# An antibody against a Psychrobacter helix-turn-helix regulator

A lone tryptophan sits amid nonpolar residues and glutamates at this site on a Psychrobacter helix-turn-helix transcriptional regulator. The binder is an antibody Fv. All structures and outcomes here are computed, not measured.

Target: MSNSSSIQSVHLKRIEHYVYLHLENPALTPAMVAAACHISVRYLHKLFAELPYSFSEWVKELRLKQANHILKTKSYVTIDEVAHRVGYGDQGYFSRIYKQHFGYTPRDTPSTSTSTSTSTSTR

Starting antibody: VH: EVKLVESGGGLVQPGGSLRLSCATSGFTFSDYHMAWVRQPPGKALEWLAFIRNKAKGYTTDYSASVKGRFTISRDNSQSILYLQMNTLRAEDSATYYCARPRTWEGGEYYWGQGTLVTVSA VL: QVLMTQTPLSLPVSLGDQASISCRSSQSLLILRAPTALEWYLQKPGQSPKLLIYKVSNRASGVPDRFSGSGSGTDFTLKISRVEAEDLGVYYCFQSSHYPYTFGGGTKLEIK

Computed backbone of the complex, before any changes:
């Protein structure tokens, strides 16, 4: 196996680990991640040029999936609290991209214990 | 309305060259990746070549079957995608499709109607 | 290169039957914690291919809910819960996780 293929895998795993641990930081940038992973910003972009998504698309995917998990499994969290936990400072923006991604609002997220959410709004 | 219209197909002898064009309209061309896909008569689809959008620097990639013989390119001012095909062989005979893949976030996927290339002596 | 193997090559059905089509990749399509770039297309006779499913399980706009996709890693499945006449044609899986991108060999869905 070529060392360059194995080296790329190692760097992608480091990037993934760092991003996952810092997902709630709204200032998470390619420069910040590259510095933490001891690579150049240019090399980080090169790694993502080979992937079906950009760095920003991937981070958005992770944040929305984590938000969806929180909303499905936890009671008594506000939409604003969830947005901040996954790195969004603007609840309005968060709610729009969440609905665009899942087809339902954060408020309307199906719970693992209940198949309807009639207690929060009238349809 | 998004339109993709291929042209330039035809009959060509082995070893010859042909340039396919795909005229596009209805979208901001430079924002999208573009691709060529072919289908020999009665056979499976085959991805050939890919050219990335402006954000990804218009970089290109090719299948092994055409690398070194075919060149994908784009004219972003005229919104035209090209495929230059050199050193043509009988096995290159196929319908060639221009395609606009969907983005990662979503959007619609578009194919042209195809242009037929026949390589025979 | 990633080889995409579809089975069966031909799938004869009666209208109203359930149909199931398998696609297997020669290596995992999982790179990072993100949906896999795995799509399903239908090509009807004399037509260009049309996207049915993207990211393994998401239906494209206008695709009926009788179509569903599933799978992960190397194994992926397209199911049609009740086959209708407009569903006939050749189905292709397509991966864009690993360079170069590849189609499966196709599965012809046809009436018995």
């Amino acid at each position: 196996m070529s060392n360059s293929s194995s080296i790329q895998s190692v760097h992608l795993k480091r990037i993934e680990h760092y991003v996952y641990l810092h997902l709630e930081n709204p200032a998470l940038t390619p420069a910040m991640v590259a510095a933490a992973c001891h690579i150049s910003v240019r090399y980080l972009h090169k790694l993502f040029a080979e992937l079906p998504y950009s760095f920003s698309e991937w981070v958005k995917e992770l944040r929305l999936k984590q938000a969806n998990h929180i909303l499905k499994t936890k009671s008594y969290v506000t939409i604003d609290e969830v947005a901040h936990r996954v790195g969004y400072g603007d609840q309005g923006y968060f709610s729009r991209i969440y609905k665009q991604h899942f087809g339902y609002t954060p408020r309307d997220t199906p719970s693992t214990s209940t198949s309807t959410s009639t207690s929060t709004s009238t349809r | 309305e998004v339109k993709l219209v291929e042209s330039g197909g035809g009959l060509v002898q082995p070893g010859g060259s042909l340039r396919l064009s795909c005229a596009t309209s209805g979208f901001t061309f430079s924002d999208y990746h573009m691709a060529w896909v072919r289908q020999p008569p009665g056979k499976a689809l085959e991805w050939l070549a890919f050219i990335r959008n402006k954000a990804k620097g218009y970089t290109t990639d090719y299948s092994a079957s055409v690398k070194g013989r075919f060149t994908i390119s784009r004219d972003n001012s005229q919104s035209i995608l090209y495929l230059q095909m050199n050193t043509l062989r009988a096995e290159d005979s196929a319908t060639y499709y221009c395609a606009r893949p969907r983005t990662w976030e979503g959007g619609e996927y578009y194919w042209g109607q195809g242009t037929l290339v026949t390589v025979s002596a | 290169q990633v080889l995409m193997t579809q089975t069966p090559l031909s799938l004869p059905v009666s209208l109203g039957d359930q149909a199931s089509i398998s696609c297997r990749s020669s290596q995992s399509l999982l790179i990072l914690r993100a949906p896999t770039a795995l799509e399903w297309y239908l090509q009807k006779p004399g037509q260009s291919p049309k996207l049915l499913i993207y990211k393994v399980s998401n239906r494209a706009s206008g695709v009926p809910d009788r179509f569903s996709g599933s799978g992960s890693g190397t194994d992926f499945t397209l199911k049609i819960s009740r086959v209708e006449a407009e569903d006939l044609g050749v189905y292709y899986c397509f991966q864009s996780s690993h360079y170069p991108y590849t189609f499966g060999g196709g599965t012809k869905l046809e009436i018995k």

Numbering is sequential along each chain. Antibody residues are marked heavy or light; all others are the target's. Each variant is built on and compared with the current lead, initially the starting antibody.

## Heavy Glu105 to lysine

What does lysine do in place of heavy Glu105, a CDR-H3 residue that lies near Glu57 and forms a salt bridge with Lys60?

Predicted binding is much weaker, with no reliable pose. Setting a positive charge beside Lys60 may cost more than is gained near Glu57.

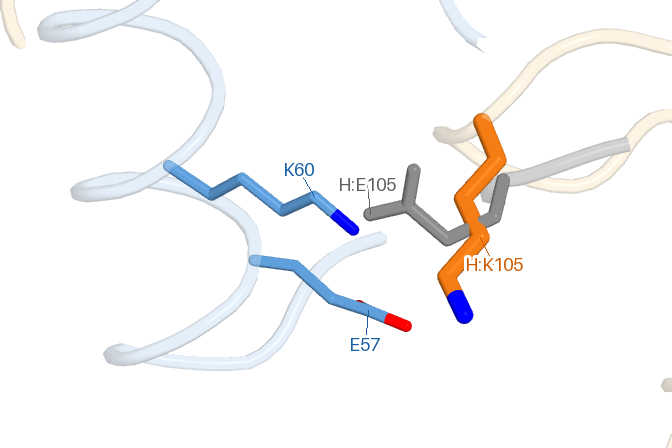
Lysine in place of heavy Glu105 near Glu57 and Lys60, with the old side chain gray, the new orange and target residues blue. The close-ups each come from a single predicted structure, whose polar contacts are dashed; some don't hold up in repeat predictions, and the text doesn't count them.

## Light Leu32 to serine

How does serine fare in place of light Leu32, which nestles from CDR-L1 against Leu12, Glu16, Phe48, Tyr53 and Trp58?

It is predicted to weaken binding greatly, and no dependable complex emerges. Serine is probably too small and polar for this largely hydrophobic pocket.

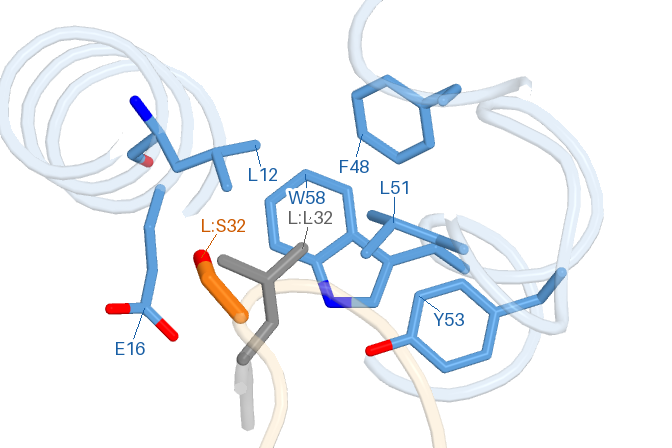
Serine in place of light Leu32, overlaid on the earlier pose among Leu12, Phe48 and Trp58.

## Light Tyr99 to leucine

Does leucine in place of light Tyr99 matter, when this CDR-L3 tyrosine makes no lasting target contact?

The substitution is computed to be favorable, and the variant becomes the current lead. Leucine makes no lasting contact either, and heavy Glu105 loses its salt bridge to Lys60, so the contacts leave the gain unexplained.

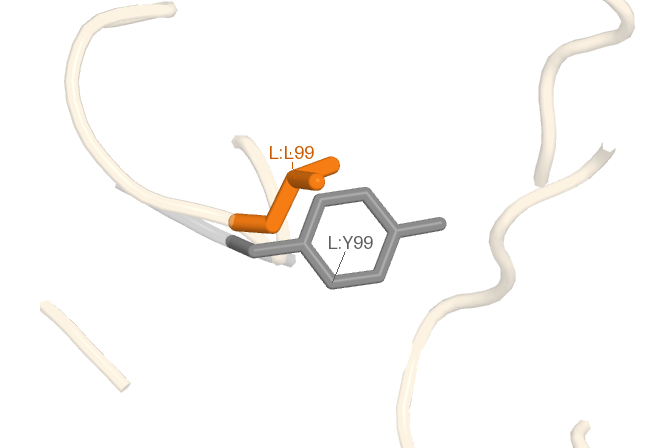
Leucine in place of light Tyr99, with no target residue close enough to draw.

## Light Ser97 to arginine

What follows from arginine in place of light Ser97, which grazes Glu50 and Pro52 from CDR-L3?

This is a far poorer predicted binder, without a trustworthy pose. The serine's faint contacts offer little explanation.

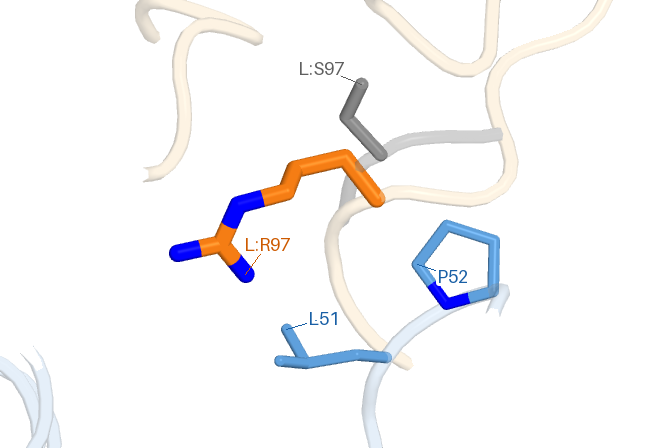
Arginine in place of light Ser97 near Leu51 and Pro52.

## Light Ala34 to glycine, light Pro35 to isoleucine

What about glycine in place of light Ala34, which rests on Tyr53, with isoleucine in place of light Pro35, which rests on Glu61?

The pair is expected to hurt greatly. The glycine's backbone hydrogen-bonds to Lys65 and the isoleucine lies against Tyr53, Trp58 and Glu61, but light Ala37 leaves Pro52 and heavy Glu105 loses a hydrogen bond to His101. CDR-L1 may sit differently, though neither substitution can be blamed alone.

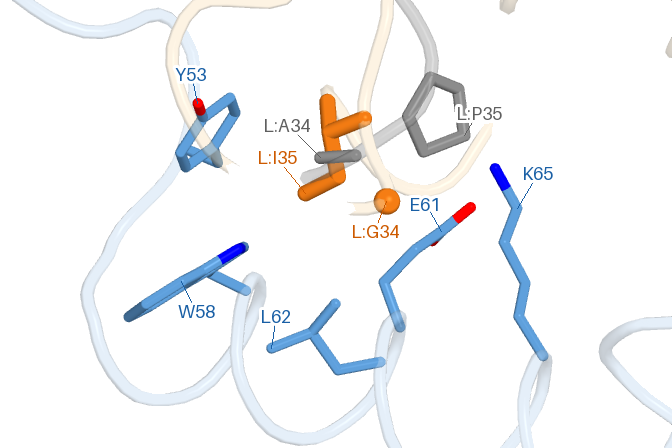
Glycine and isoleucine in place of light Ala34 and Pro35 near Tyr53, Trp58, Glu61 and Lys65.

## Light Pro35 to serine

How does serine in place of light Pro35 change that contact with Glu61?

It is predicted to strengthen binding and is carried forward. Serine hydrogen-bonds to Glu61 through both backbone and side chain, probably helped by an amide hydrogen and a hydroxyl that proline lacks. Heavy Glu105 also moves away from the like-charged Glu61, while losing its bond to His101.

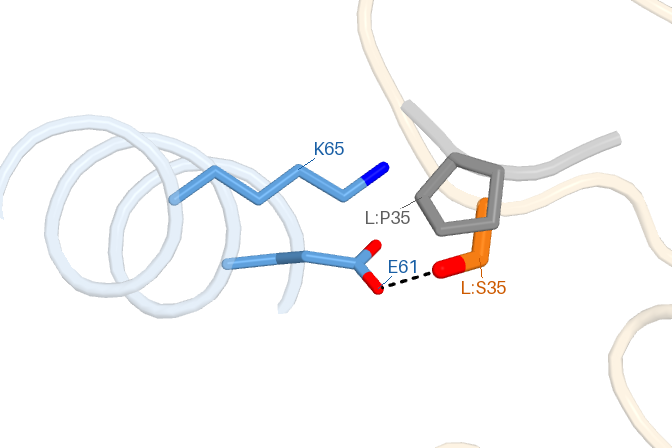
Serine in place of light Pro35 near Glu61 and Lys65.

## Light Arg33 to lysine

What changes with lysine in place of light Arg33? The arginine lies against Glu16 and Tyr20, forms a salt bridge with Glu16, and hydrogen-bonds through its backbone to Glu16 and Trp58.

Predicted binding is essentially unchanged, so arginine stays. Lysine keeps the backbone bonds and Glu16 packing but loses the salt bridge and Tyr20, suggesting that those two contribute little.

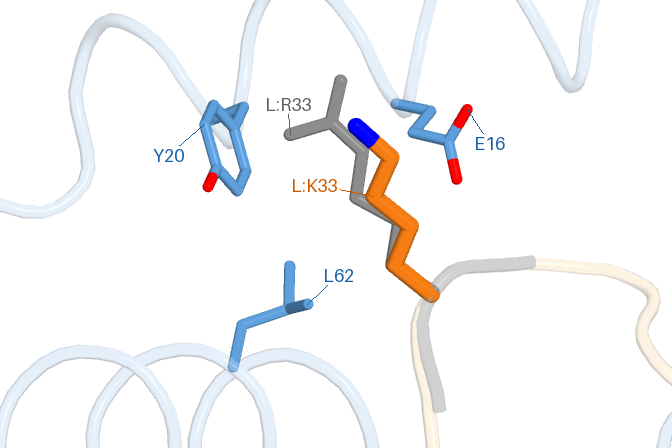
Lysine in place of light Arg33 near Glu16 and Tyr20.

## Light Arg33 to tryptophan, light Ala34 to aspartate

And tryptophan in place of that same light Arg33, with aspartate in place of light Ala34 against Tyr53?

The combination is computed to be strongly unfavorable and yields no reliable pose. Added bulk or a more negative loop facing glutamates could be responsible; the effects cannot be separated.

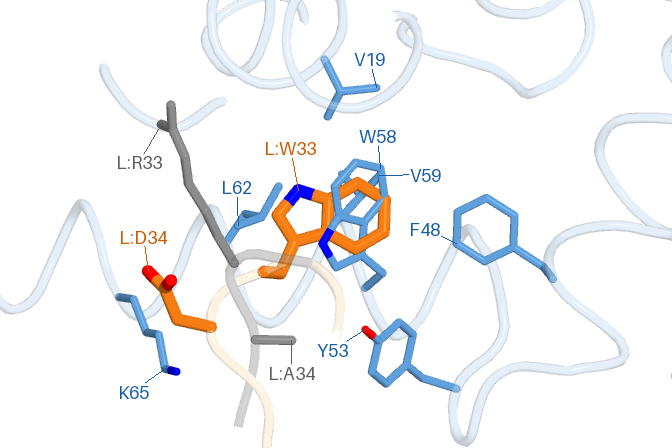
Tryptophan and aspartate in place of light Arg33 and Ala34, overlaid on the earlier pose near Phe48, Tyr53 and Trp58.

## Light Ala34 to glycine, light Tyr101 to arginine

What if glycine in place of light Ala34, against Tyr53, comes with arginine in place of light Tyr101, a CDR-L3 residue without lasting target contact?

Predicted binding is stronger, and both substitutions join the current lead. Glycine brushes Glu61, Leu62 and Lys65, while arginine just reaches Pro52. Loop flexibility or positive charge near an acidic surface might help, but neither substitution is tested alone.

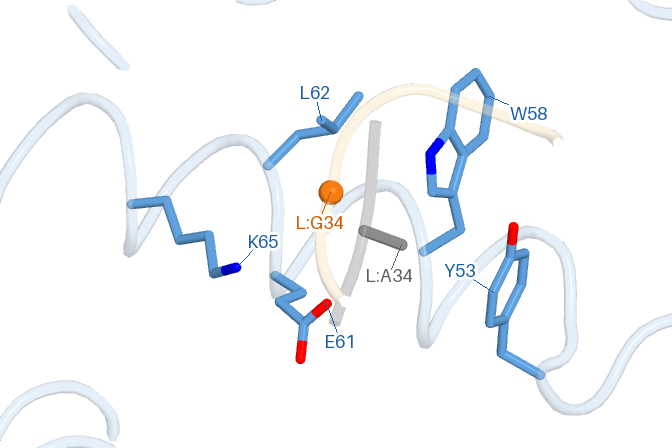
Glycine in place of light Ala34 near Tyr53, Glu61, Leu62 and Lys65.

## Heavy Trp104 to leucine, light Ser35 to histidine

What comes of leucine in place of heavy Trp104 and histidine in place of light Ser35? The tryptophan covers Pro52, Tyr53, Glu57 and Glu61. Both old residues hydrogen-bond to Glu61, and the serine now also to Lys65.

Together they are predicted to weaken binding sharply, leaving no dependable pose. Leucine lacks the broad ring and its hydrogen-bond donor, and histidine may crowd the serine's position; either could matter.

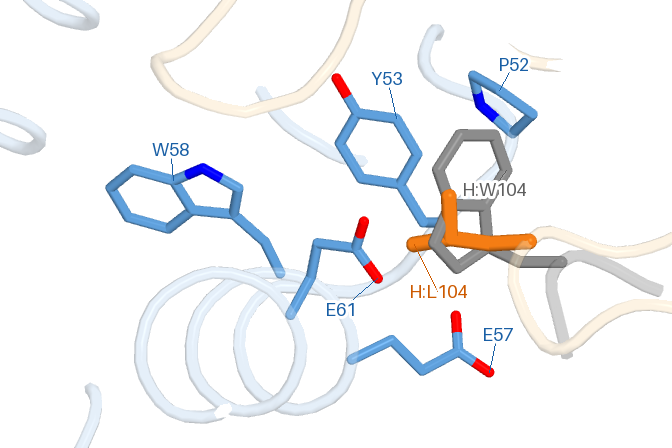
Leucine in place of heavy Trp104 near Pro52, Tyr53, Glu57 and Glu61.

## Light Ser97 to asparagine

How does asparagine do in place of light Ser97, which now skims Glu50, Leu51 and Pro52?

It is expected to hurt. The same faint contacts remain, but light Ser35 loses its backbone bond to Glu61, hinting at a shift across the interface.

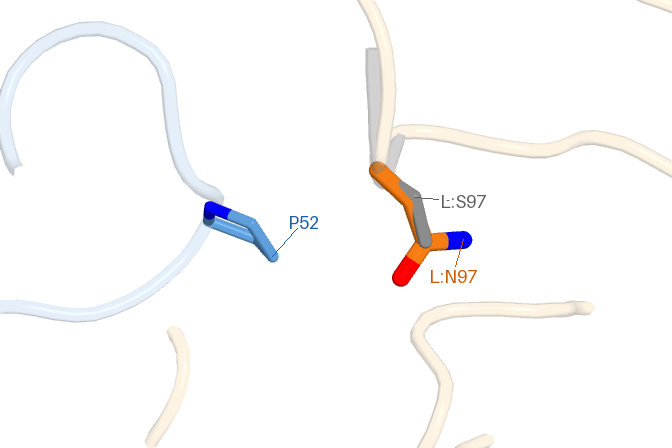
Asparagine in place of light Ser97 near Pro52.

## Light Ser97 to alanine

What about alanine in place of light Ser97, beside those same target residues?

Predicted binding is far weaker, with no credible pose. Alanine removes only the hydroxyl, so that group may help shape CDR-L3, although the target contacts do not show this.

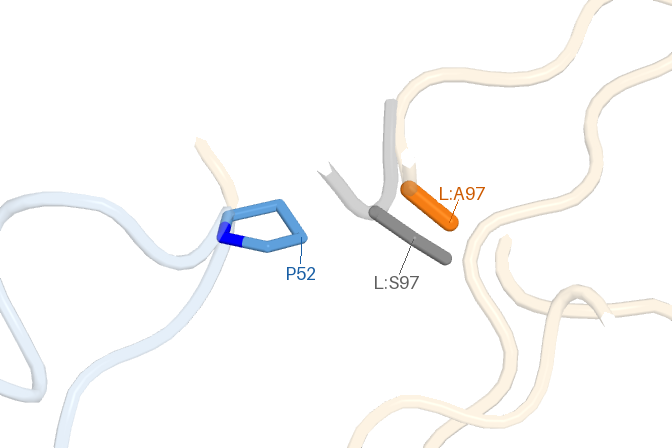
Alanine in place of light Ser97 near Pro52.

## Light Gly34 to arginine, light Ser96 to asparagine

What results from arginine in place of light Gly34, which brushes Glu61, Leu62 and Lys65, with asparagine in place of light Ser96, which grazes Pro52?

The variant is a much poorer predicted binder. Arginine presses against Leu62 and Lys65 and makes a backbone bond to Lys65, asparagine still grazes Pro52, and light Arg101 bonds to the Glu50 backbone. Light Ser35, however, trades its bonds to Glu61 and Lys65 for Tyr53. That rearrangement may be the cost, though it cannot be assigned to either substitution.

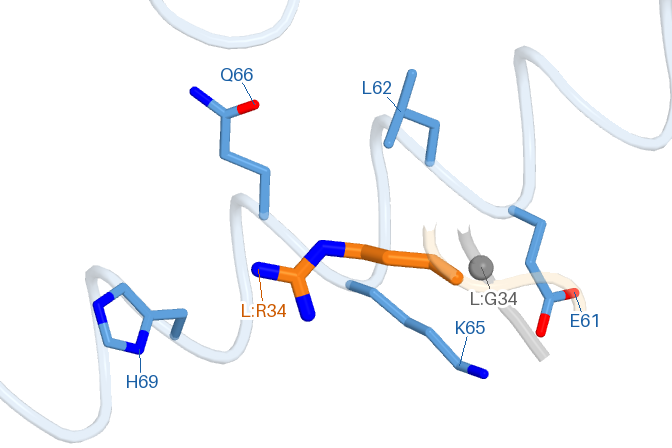
Arginine in place of light Gly34 near Glu61, Leu62 and Lys65.

## Light Ser97 to tyrosine

How does tyrosine behave in place of light Ser97, at the edge of Glu50, Leu51 and Pro52?

It is computed to be highly unfavorable, and no reliable complex forms. Taken with arginine, asparagine and alanine, this suggests that the position needs both small size and polarity.

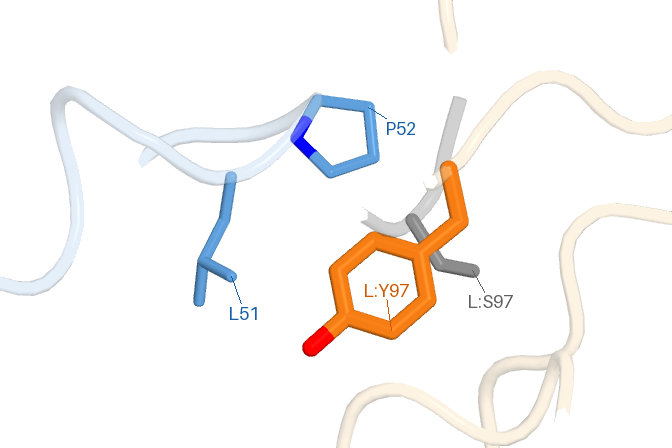
Tyrosine in place of light Ser97 near Leu51 and Pro52.

## Heavy Arg52 to leucine

What happens with leucine in place of heavy Arg52, which hydrogen-bonds from CDR-H2 to the Ala49 backbone?

Predicted binding is weaker. Leucine only grazes Ala49, and light Ser35 loses its backbone bond to Glu61. New packing of light Arg33 on Leu62 and light Lys55 on Glu61 apparently cannot repay the lost hydrogen bonds.

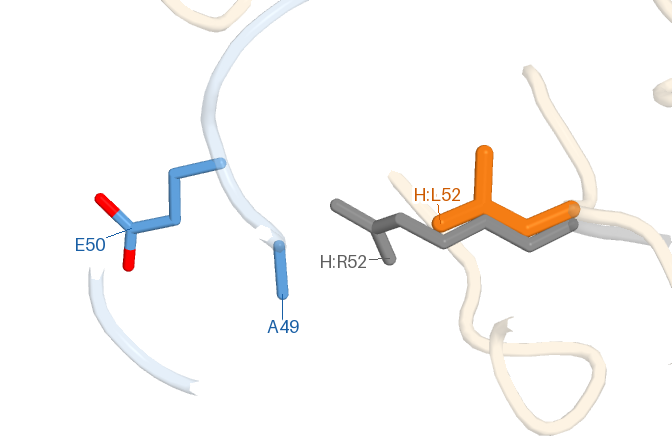
Leucine in place of heavy Arg52 near Ala49 and Glu50.

## Light Leu32 to tyrosine

What does tyrosine do in place of light Leu32, now enclosed by Leu12, Glu16, Phe48, Leu51 and Trp58?

It is expected to hurt severely, giving no trustworthy pose. Together with the serine result, this suggests a pocket suited to a medium-sized nonpolar side chain.

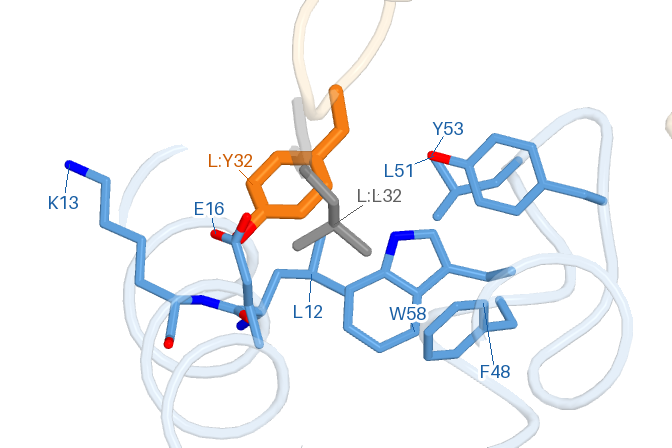
Tyrosine in place of light Leu32 among Leu12, Phe48, Leu51 and Trp58.

## What this target wants

The best design carries light Gly34, Ser35, Leu99 and Arg101. It is a far better predicted binder than the start, with a confidently modelled interface.

Final antibody: VH: EVKLVESGGGLVQPGGSLRLSCATSGFTFSDYHMAWVRQPPGKALEWLAFIRNKAKGYTTDYSASVKGRFTISRDNSQSILYLQMNTLRAEDSATYYCARPRTWEGGEYYWGQGTLVTVSA VL: QVLMTQTPLSLPVSLGDQASISCRSSQSLLILRGSTALEWYLQKPGQSPKLLIYKVSNRASGVPDRFSGSGSGTDFTLKISRVEAEDLGVYYCFQSSHLPRTFGGGTKLEIK

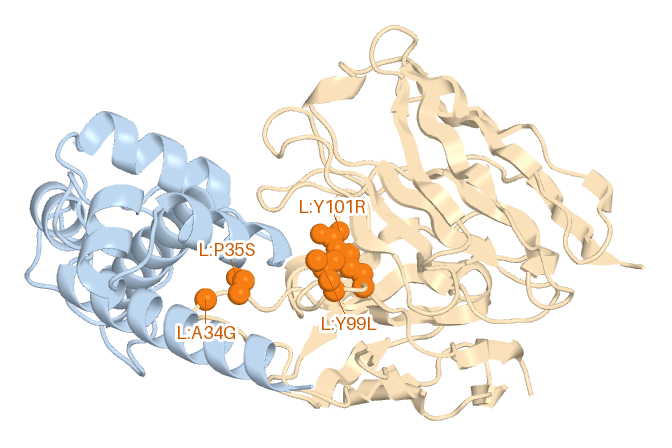
The final complex, with the target pale blue, the antibody pale orange and changed side chains as orange spheres.

The predictions favor leucine at light 32, filling the pocket beside Phe48 and Trp58, and arginine or lysine at light 33, whose backbone bonds to Glu16 and Trp58. Around Glu61 they favor hydrogen-bond donors: light Ser35, alongside heavy Trp104 and the salt-bridging light Lys55, though those two are never changed alone.

At the edges, they favor heavy Arg52 reaching the Ala49 backbone, heavy Glu105 facing Lys60, a small hydroxyl side chain at light 97, and light Leu99, which ends up against Glu50. Light Gly34 and Arg101 are supported only as a pair.

They disfavor a small polar or large aromatic residue at light 32, lysine at heavy 105, every tested replacement of light Ser97, and changes that pull light Ser35 away from Glu61.